# Designing a nanobody against ribonuclease VapC

The target was the bacterial ribonuclease VapC: MSFVLDTDHCVAVLRGRLDVNRFVEPGAMLYITAITVSELIYGAHKSDRPEVHMAAIDELLAAVVVLPFDTSAARQTGQLKDGLRRAGLLPGEADLQIAGIVLSYGHTLVTHNRRHFERVPGLELVDWL

The starting binder was a nanobody, numbered sequentially along its chain: QVQLVESGGGSVQPGGSLRLSCVVSGYTRFILFRGWFRQVPGKGLEWVSGITGYTGNTYYADSVKGRFTISQDNAKNTVYLQMNSLKPEDTAMYYCAATNPISIDSSEFAYWGKGTQVTVSS

Predicted structure:
């Protein structure tokens, strides 16, 4: 089983509030999306101490695999967007793109934002917070 | 699960050198920052040095900068503290500690060793 950490979980790891080793087997690979990378970098640049936060992000990035927003993810995102719009459940663009990436790989999304993702067909969710 | 065991402490004259080791056992893929604290009897913990596990960036307290060098050998899951030009003020119990955030605050470190004594005296 392969896990993709949402931005909230990455922040929890970086702040020392989440020990992912309690949830995965030894040698398990963890993933994040390029969308989450963008969100983490934005948060670091907004902060009072950008250099400190950037160093921590770089350490996290070395420990995980970053999933791109490629054509397969884009096709998933586009199809998902229309369906959720028609249902009146359209989330923000970042969440939509994260869902599209995770669906294209068939992984499980780790998020504390179930309400944003629970309506996404075929998306497996867990919450470690 | 994760355990830290220090070694390398001892007695040395002022100006001498010691090398501390900290062997980290257990699964450590997501233990991202490792370091050293010290405690002088009757005083609180003082952060000494830290190193990021994957990128290898090093950090030092001003009181030890230029004299101490932190390093690591990830094949051996070991963190080192080379202590040169030792002063009587460096006399303390030295603790290895680990966490995820880059931090100098002892309350943010999740894993601790039992410590190794360093004594600098004539």
């Amino acid at each position: 089983m392969s896990f993709v950490l949402d931005t909230d979980h990455c922040v929890a790891v970086l702040r020392g509030r989440l020990d992912v080793n309690r949830f995965v087997e030894p040698g398990a690979m963890l993933y994040i999306t390029a969308i989450t990378v963008s969100e983490l970098i934005y948060g670091a640049h907004k902060s009072d101490r950008p250099e400190v936060h950037m160093a921590a992000i770089d350490e996290l990035l070395a420990a995980v695999v970053v999933l791109p927003f490629d054509t397969s993810a884009a096709r998933q995102t586009g199809q998902l967007k229309d369906g959720l719009r028609r249902a009146g459940l359209l989330p923000g663009e970042a969440d939509l793109q994260i869902a599209g990436i995770v669906l294209s790989y068939g992984h499980t999304l780790v998020t504390h934002n179930r309400r944003h993702f629970e309506r996404v067909p075929g998306l497996e969710l867990v919450d470690w917070l | 699960q994760v355990q830290l065991v220090e070694s390398g402490g001892g007695s040395v004259q002022p100006g001498g050198s010691l090398r501390l080791s900290c062997v980290v056992s257990g699964y450590t893929r997501f233990i991202l920052f490792r370091g050293w604290f010290r405690q002088v009897p009757g005083k609180g913990l003082e952060w000494v040095s830290g190193i990021t596990g994957y990128t290898g960036n090093t950090y030092y307290a001003d009181s030890v900068k230029g004299r101490f060098t932190i390093s690591q050998d990830n094949a051996k899951n070991t963190v080192y503290l080379q202590m040169n030009s030792l002063k009587p003020e460096d006399t303390a119990m030295y603790y290895c500690a680990a966490t995820n955030p880059i931090s100098i605050d002892s309350s943010e470190f999740a894993y601790w060793g039992k410590g190794t004594q360093v004594t600098v005296s004539s």

All structures and effects described here were predicted by computation at the binding interface, not measured.

## The CDR3 and CDR1 loops

The first step put asparagine in place of the binder's Ile102, a change predicted to hurt binding severely. Isoleucine, in CDR3, had rested against the target's helical Ala55 and Ala56, whereas the variant could not be placed reliably on the target. Alanine side chains offer only methyl groups, so a polar amide was probably a poor partner. Ile102 stayed.

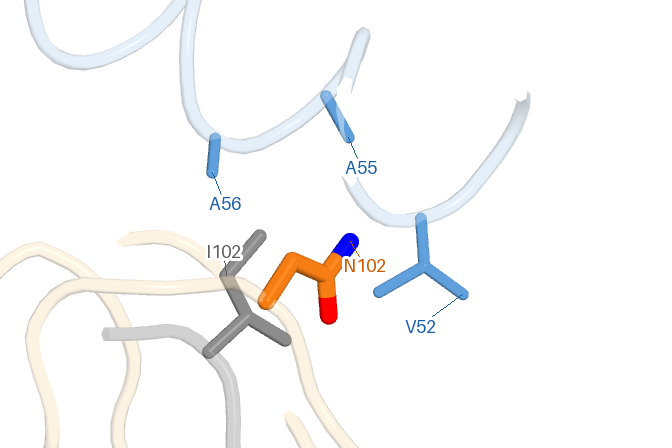
Asparagine in place of Ile102 near the target's Val52, Ala55 and Ala56, with the old side chain gray, the new one orange and target residues blue. Each close-up shows one of several predicted models, with close polar atoms joined by dashes; some don't hold up in repeat predictions, and the text doesn't count them.

With histidine in place of Arg29, in CDR1, predicted affinity stayed about level. Arginine had lain against the target's Met29 and hydrogen-bonded to the backbone of Ala63. Histidine preserved that bond, leaned on the target's Leu30 instead, and bonded through its own backbone to Asn21. The exchange appeared to be an even one, and arginine was retained.

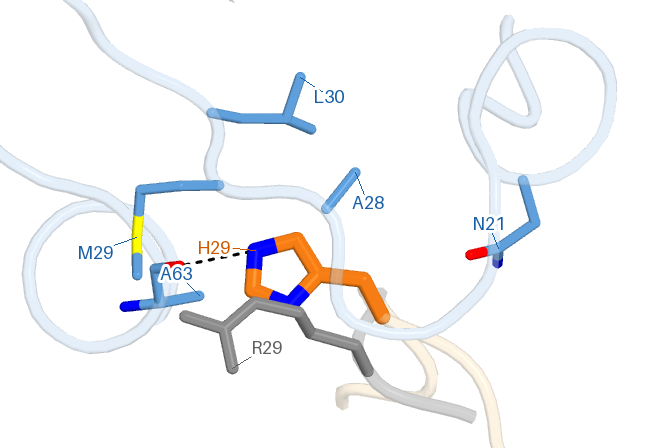
Histidine in place of Arg29, with the target's Asn21, Met29, Leu30 and Ala63.

The effect of threonine in place of Tyr27 was to reduce modelled binding. The tyrosine ring in CDR1 had covered the target's Gly27, and without it no dependable arrangement of the complex emerged. Glycine leaves a backbone exposed, and a broad ring probably covered it better than a short side chain could. Tyr27 was kept.

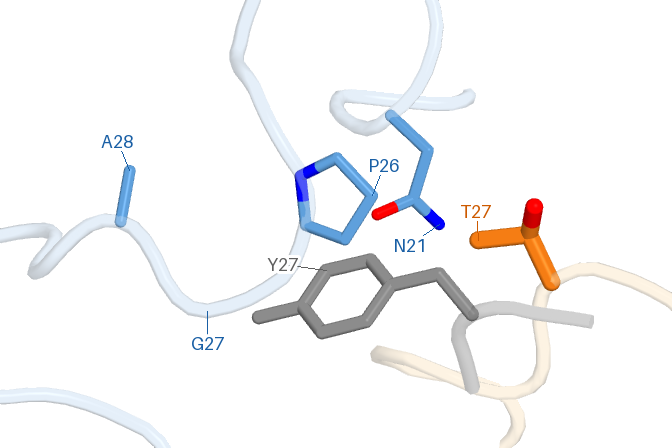
Threonine in place of Tyr27, with the target's Pro26, Gly27 and Ala28.

The result of tyrosine in place of Phe30 was greatly improved predicted binding. Phenylalanine had nestled among the target's Val20, Leu30 and Ala63. Tyrosine preserved this packing, reached Val24, and added hydrogen bonds to the target's Leu30 backbone and, through its own backbone, to Asn21. Elsewhere, the binder's Tyr27 gained a bond to the Ala28 backbone, while Asn100 lost one to the Leu18 backbone. The site seemed to suit a nonpolar ring tipped with a hydroxyl that could satisfy nearby backbone groups. This variant became the working design.

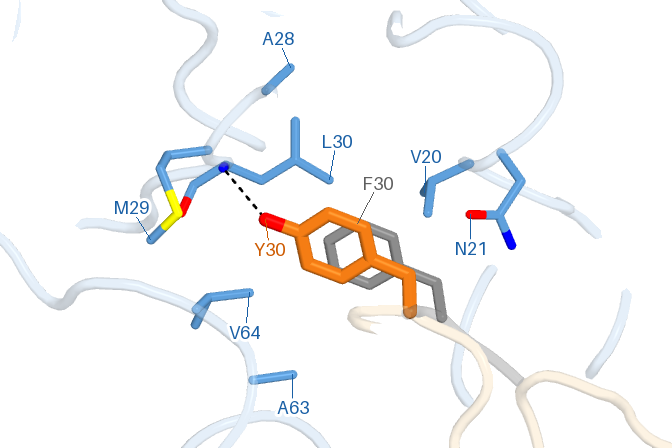
Tyrosine in place of Phe30, with the target's Val20, Asn21, Leu30 and Ala63.

## CDR2 and the loops on either side

In the modelled complex, arginine in place of Gly53 enhanced affinity. Both residues made the same backbone hydrogen bond from CDR2 to the target's Glu59, so direct contacts did not explain the gain. A positive charge may have been welcome near the target's acidic Asp58 and Glu59, although no salt bridge appeared. Arg53 joined Tyr30 in the working design.

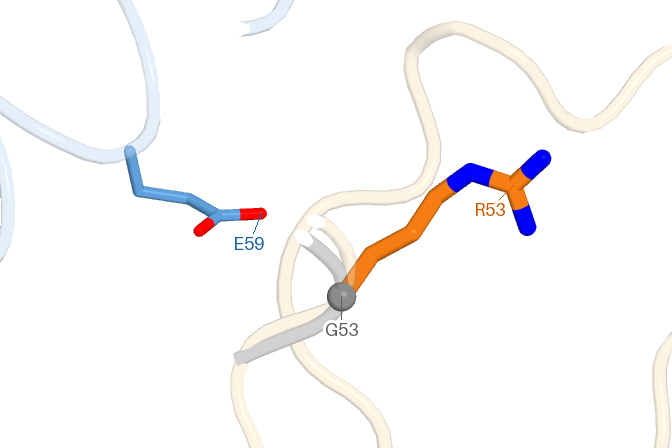
Arginine in place of Gly53, with the target's Glu59.

Serine in place of Asn100 was expected to leave the binder holding about as tightly. Asparagine, in CDR3, had packed against the target's Val13, and its bond to the Leu18 backbone had come and gone between models. The shorter serine only grazed Val13, which suggested that asparagine's contacts contributed little. The change was not adopted.

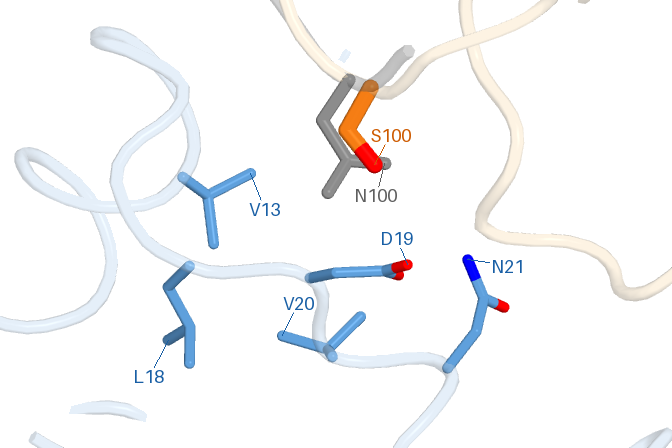
Serine in place of Asn100, with the target's Val13, Leu18 and Asp19.

Next came valine in place of Arg29, which made little difference to predicted binding. Valine gave up arginine's contacts with the target's Met29 and Ala63 and merely brushed Asn21. Its neighbours may have compensated, since the binder's Tyr27 and Ile31 gained contacts with Asn21, though others slipped. As with histidine, position 29 seemed tolerant, and arginine remained.

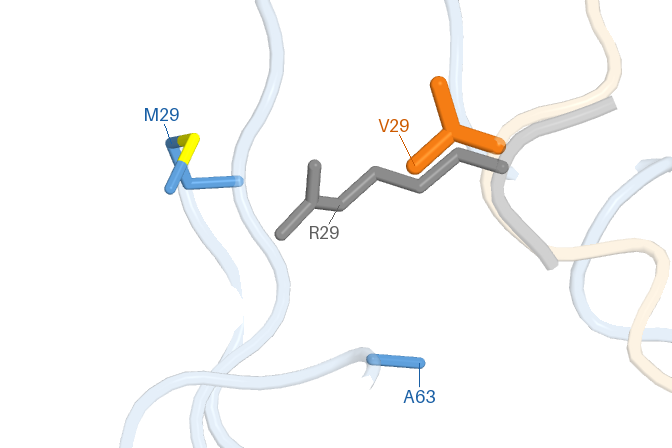
Valine in place of Arg29, with the target's Met29 and Ala63.

With lysine in place of Tyr54, predicted affinity fell sharply. Like tyrosine, lysine bonded through its backbone to the target's Glu59 and lay against Glu59, Ala62 and Ala63. In CDR1, however, Arg29 lost its hold on the target's Met29 and Ala63, and Tyr27 its bond to Ala28. A flexible chain may have covered the helix less well than a flat ring, even while touching the same residues. Tyr54 stayed.

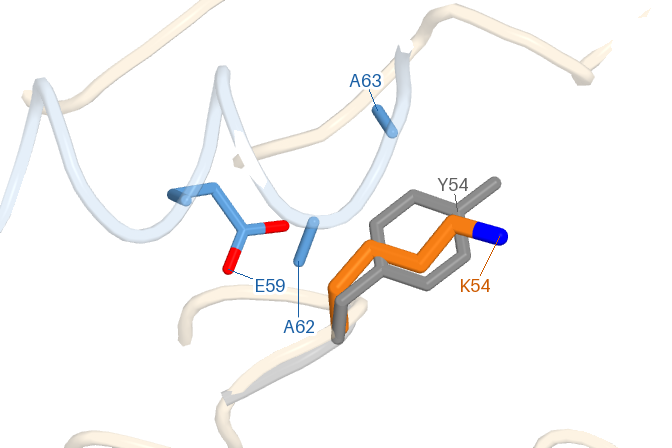
Lysine in place of Tyr54, with the target's Glu59, Ala62 and Ala63.

## Around the target's Asp19, Glu59 and Leu30

The effect of arginine in place of Tyr111, in CDR3, was weaker computed binding. Tyrosine had both packed against the target's Asp19 and hydrogen-bonded to it. Arginine formed a salt bridge instead, but the binder lost other contacts, including those of Tyr30 with Asn21 and Ile102 with Ala55. Pairing opposite charges apparently did not make up for the ring and the fit it supported, so tyrosine was retained.

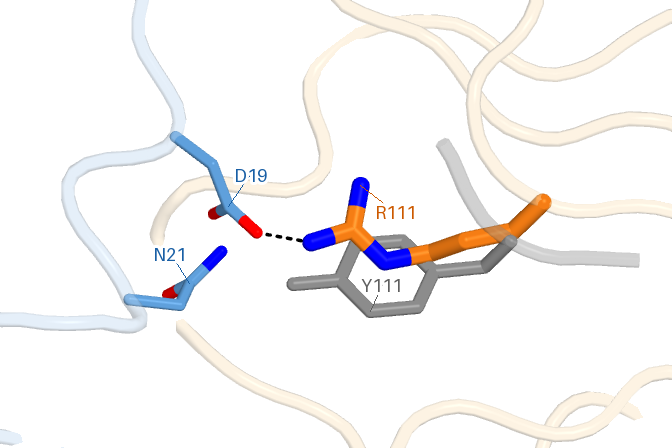
Arginine in place of Tyr111, with the target's Asp19 and Asn21.

Tyrosine in place of Arg53 amounted to poorer predicted binding. The backbone bond to the target's Glu59 persisted, although the binder's Thr55 no longer packed against Asp58. Since both glycine and tyrosine fared worse than arginine, charge was a likelier explanation than bulk alone, though the contacts could not settle this. Arg53 was kept.

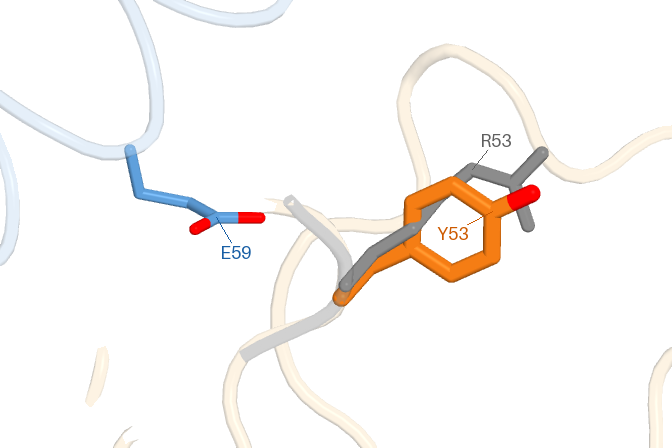
Tyrosine in place of Arg53, with the target's Glu59.

Phenylalanine in place of Tyr30, restoring the original residue, was an affinity-reducing change in the model. The ring still sat among the target's Val20, Leu30 and Ala63, but it traded Val24 for Val64 and lost the hydrogen bonds to Asn21 and the Leu30 backbone. New contacts from the binder's Thr28 did not appear to compensate. This reversal supported the value of the hydroxyl, and Tyr30 stayed.

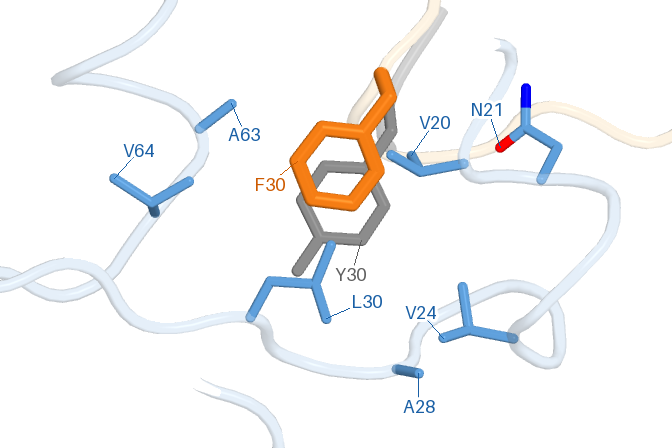
Phenylalanine in place of Tyr30, with the target's Val20, Asn21, Val24 and Leu30.

Together, isoleucine in place of Arg29, valine in place of Tyr30 and aspartate in place of Ile31 were expected to leave the binder holding far less tightly. No credible bound position was found. Arg29 had been replaceable and Ile31 had only skimmed the target's Asn21, so losing the Tyr30 ring and its hydrogen bond was a plausible cause, but this step could not isolate it. None was carried forward.

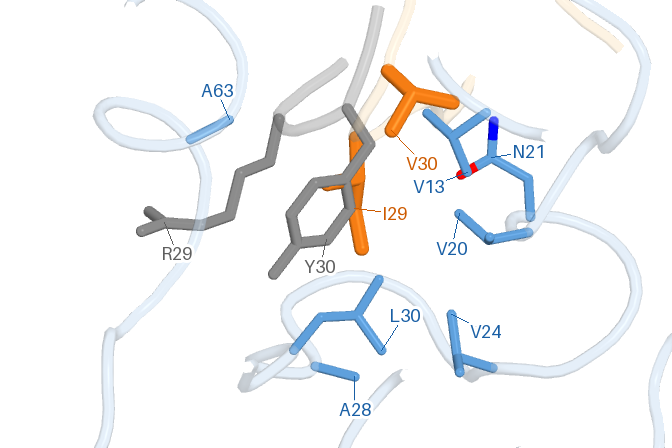
Valine in place of Tyr30 and isoleucine in place of Arg29, with the target's Val20, Asn21, Leu30 and Ala63.

Another step put proline in place of Tyr111, and this was predicted to hurt binding. Proline could neither cover the target's Asp19 nor donate a hydrogen bond to it, and made no lasting contact. The binder shifted, bringing its Phe33 against the target's Ala56 and Glu59 while losing contacts with Val13, Arg15 and Asn21. Tyr111 thus seemed to help orient the whole nanobody, and it remained.

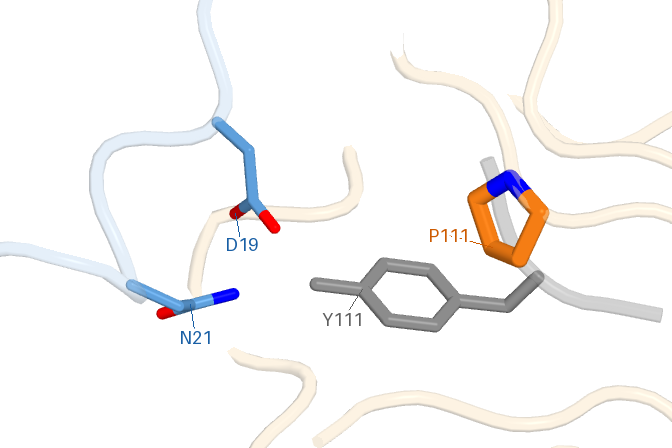
Proline in place of Tyr111, with the target's Asp19 and Asn21.

## Across the binding loops

With valine in place of Pro101, arginine in place of Glu108 and threonine in place of Tyr111, predicted affinity went down. Valine kept proline's packing on the target's Arg15 and Gly16 but not Leu14. Arg108 bonded to the Arg15 backbone, where glutamate had made only slight contact, and Thr111 left Asp19 unengaged. The decline agreed with the other replacements of Tyr111, although the changes could not be separated. All were set aside.

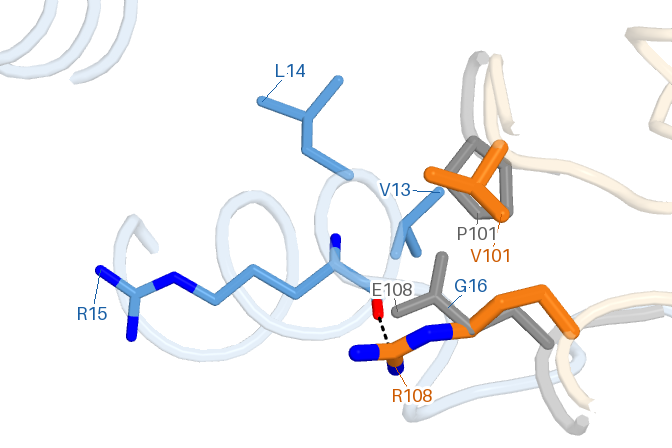
Valine in place of Pro101 and arginine in place of Glu108, with the target's Leu14, Arg15 and Gly16.

The joint effect of valine in place of Leu32, glutamate in place of Tyr54 and phenylalanine in place of Pro101 was greatly reduced modelled binding. The original residues had lain, respectively, against the target's Glu59 and Leu60, its Glu59, Ala62 and Ala63, and its Leu14 to Gly16 stretch. The variant had no convincing placement. Repulsion between the new glutamate and the target's Glu59 may have contributed, but so may shortening residue 32 or enlarging residue 101. The working design stood.

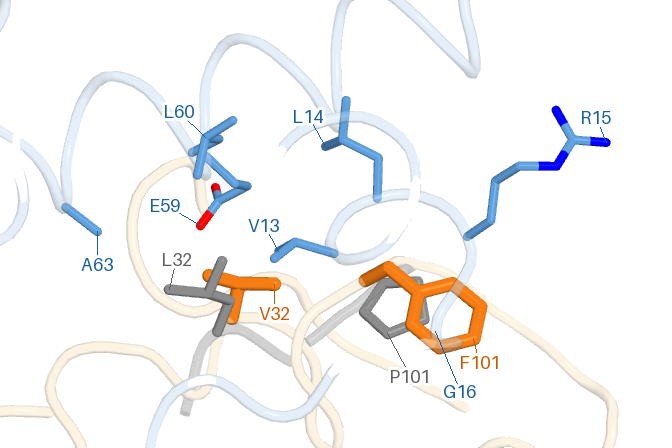
Phenylalanine in place of Pro101 and valine in place of Leu32, with the target's Arg15, Gly16, Glu59 and Leu60.

Valine in place of Asn100, threonine in place of Ser103 and aspartate in place of Glu108 added up to improved predicted binding. Valine packed against the target's Asp19, giving up asparagine's contacts around Val13 and Leu18. Position 103 had no persistent contact before or after, and position 108 lost its light touch on Arg15. With some packing by the binder's Pro101 and Tyr111 also lost, the contacts did not account for the gain, and no single change could be credited. All three entered the working design.

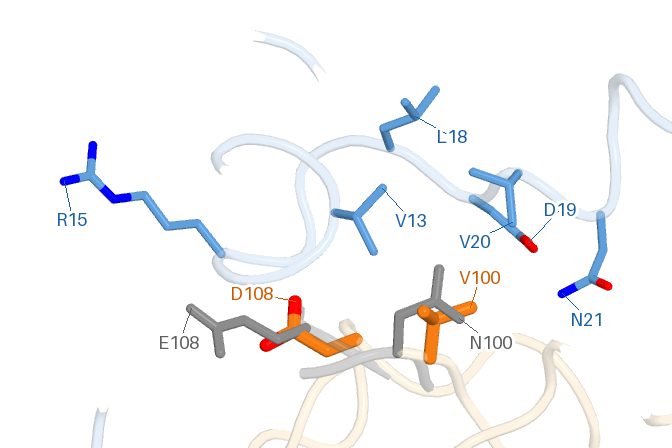
Valine in place of Asn100 and aspartate in place of Glu108, with the target's Val13, Arg15, Leu18 and Asp19.

For the modelled complex, combining arginine in place of Tyr27, asparagine in place of Tyr30 and asparagine in place of Thr55 strongly reduced affinity. Tyr27 had rested on the target's Pro26, Tyr30 among Val20, Leu30 and Ala63, and Thr55 against Asp58 while bonding to Glu59. The variant could not be positioned with confidence. Removing both CDR1 rings probably cost much nonpolar packing, though each change's share was unknown. None was kept.

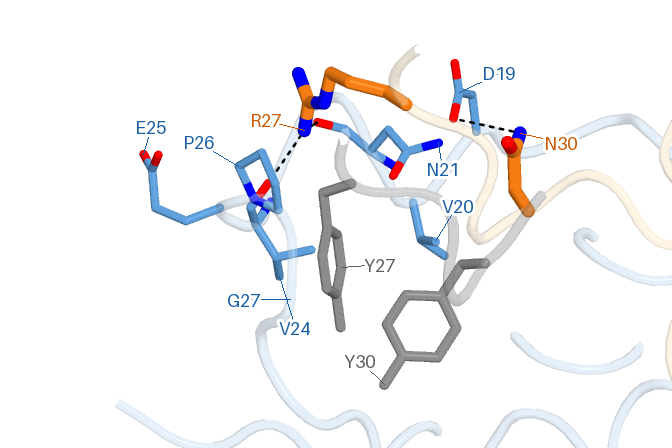
Asparagine in place of Tyr30 and arginine in place of Tyr27, with the target's Val20, Asn21, Val24 and Pro26.

Arginine in place of Ile102 was expected to leave the binder holding less tightly. Isoleucine's packing on the target's Ala55 and Ala56 vanished, and arginine found no stable partner, although the binder's Tyr27 regained its bond to Ala28. As with asparagine, a polar end group seemed ill suited to this nonpolar patch. Ile102 stayed.

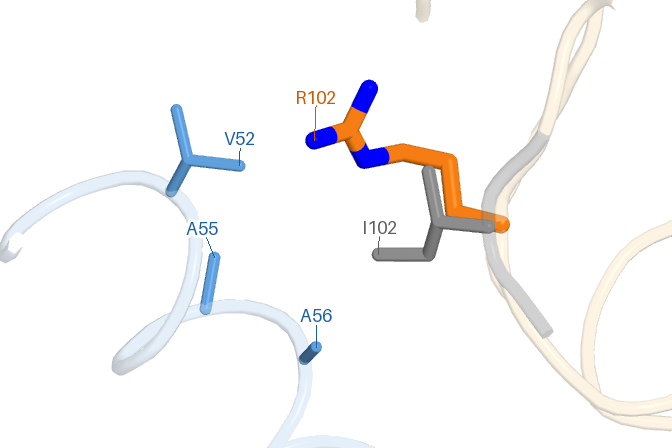
Arginine in place of Ile102, with the target's Val52, Ala55 and Ala56.

## The whole interface

The best design carried Tyr30, Arg53, Val100, Thr103 and Asp108. It had a confidently modelled interface and was predicted to bind far better than the starting nanobody.

Its sequence was: QVQLVESGGGSVQPGGSLRLSCVVSGYTRYILFRGWFRQVPGKGLEWVSGITRYTGNTYYADSVKGRFTISQDNAKNTVYLQMNSLKPEDTAMYYCAATVPITIDSSDFAYWGKGTQVTVSS

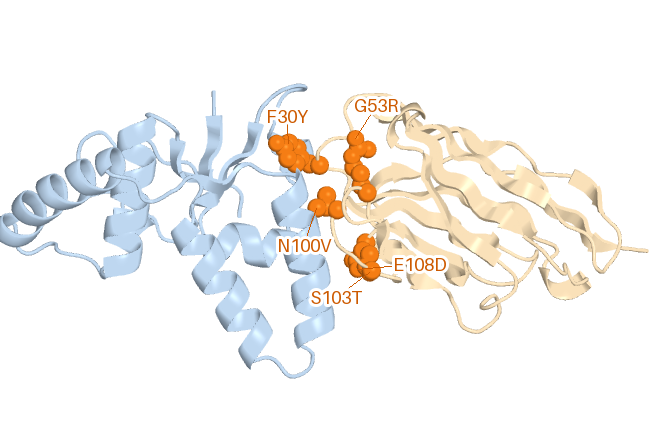
The final complex, with the target pale blue, the binder pale orange and side chains that differ from the start as orange spheres.

The predictions favored a binder that covered VapC's nonpolar patches and satisfied the polar groups beside them. The clearest preference was for tyrosine at binder position 30, its ring against the target's Val20, Leu30 and Ala63 and its hydroxyl available to nearby backbone. Tyrosine was also favored at 27, by the target's Pro26 and Gly27; at 54, over Ala62 and Ala63; and at 111, bonded to Asp19. Position 102 was best served by nonpolar isoleucine against Ala55 and Ala56.

Around the target's Glu59, the models favored hydrogen bonds from the backbone of binder residues 53 to 55 and the Thr55 side chain, with Leu32 packed alongside and arginine at 53. Position 29 tolerated varied side chains, position 100 tolerated serine, and Val100, Thr103 and Asp108 were supported only as a set. The predictions argued against polar or charged residues at 102, against removing the hydroxyl at 30, and against trading the interface tyrosines for small or charged side chains, even where a salt bridge could form.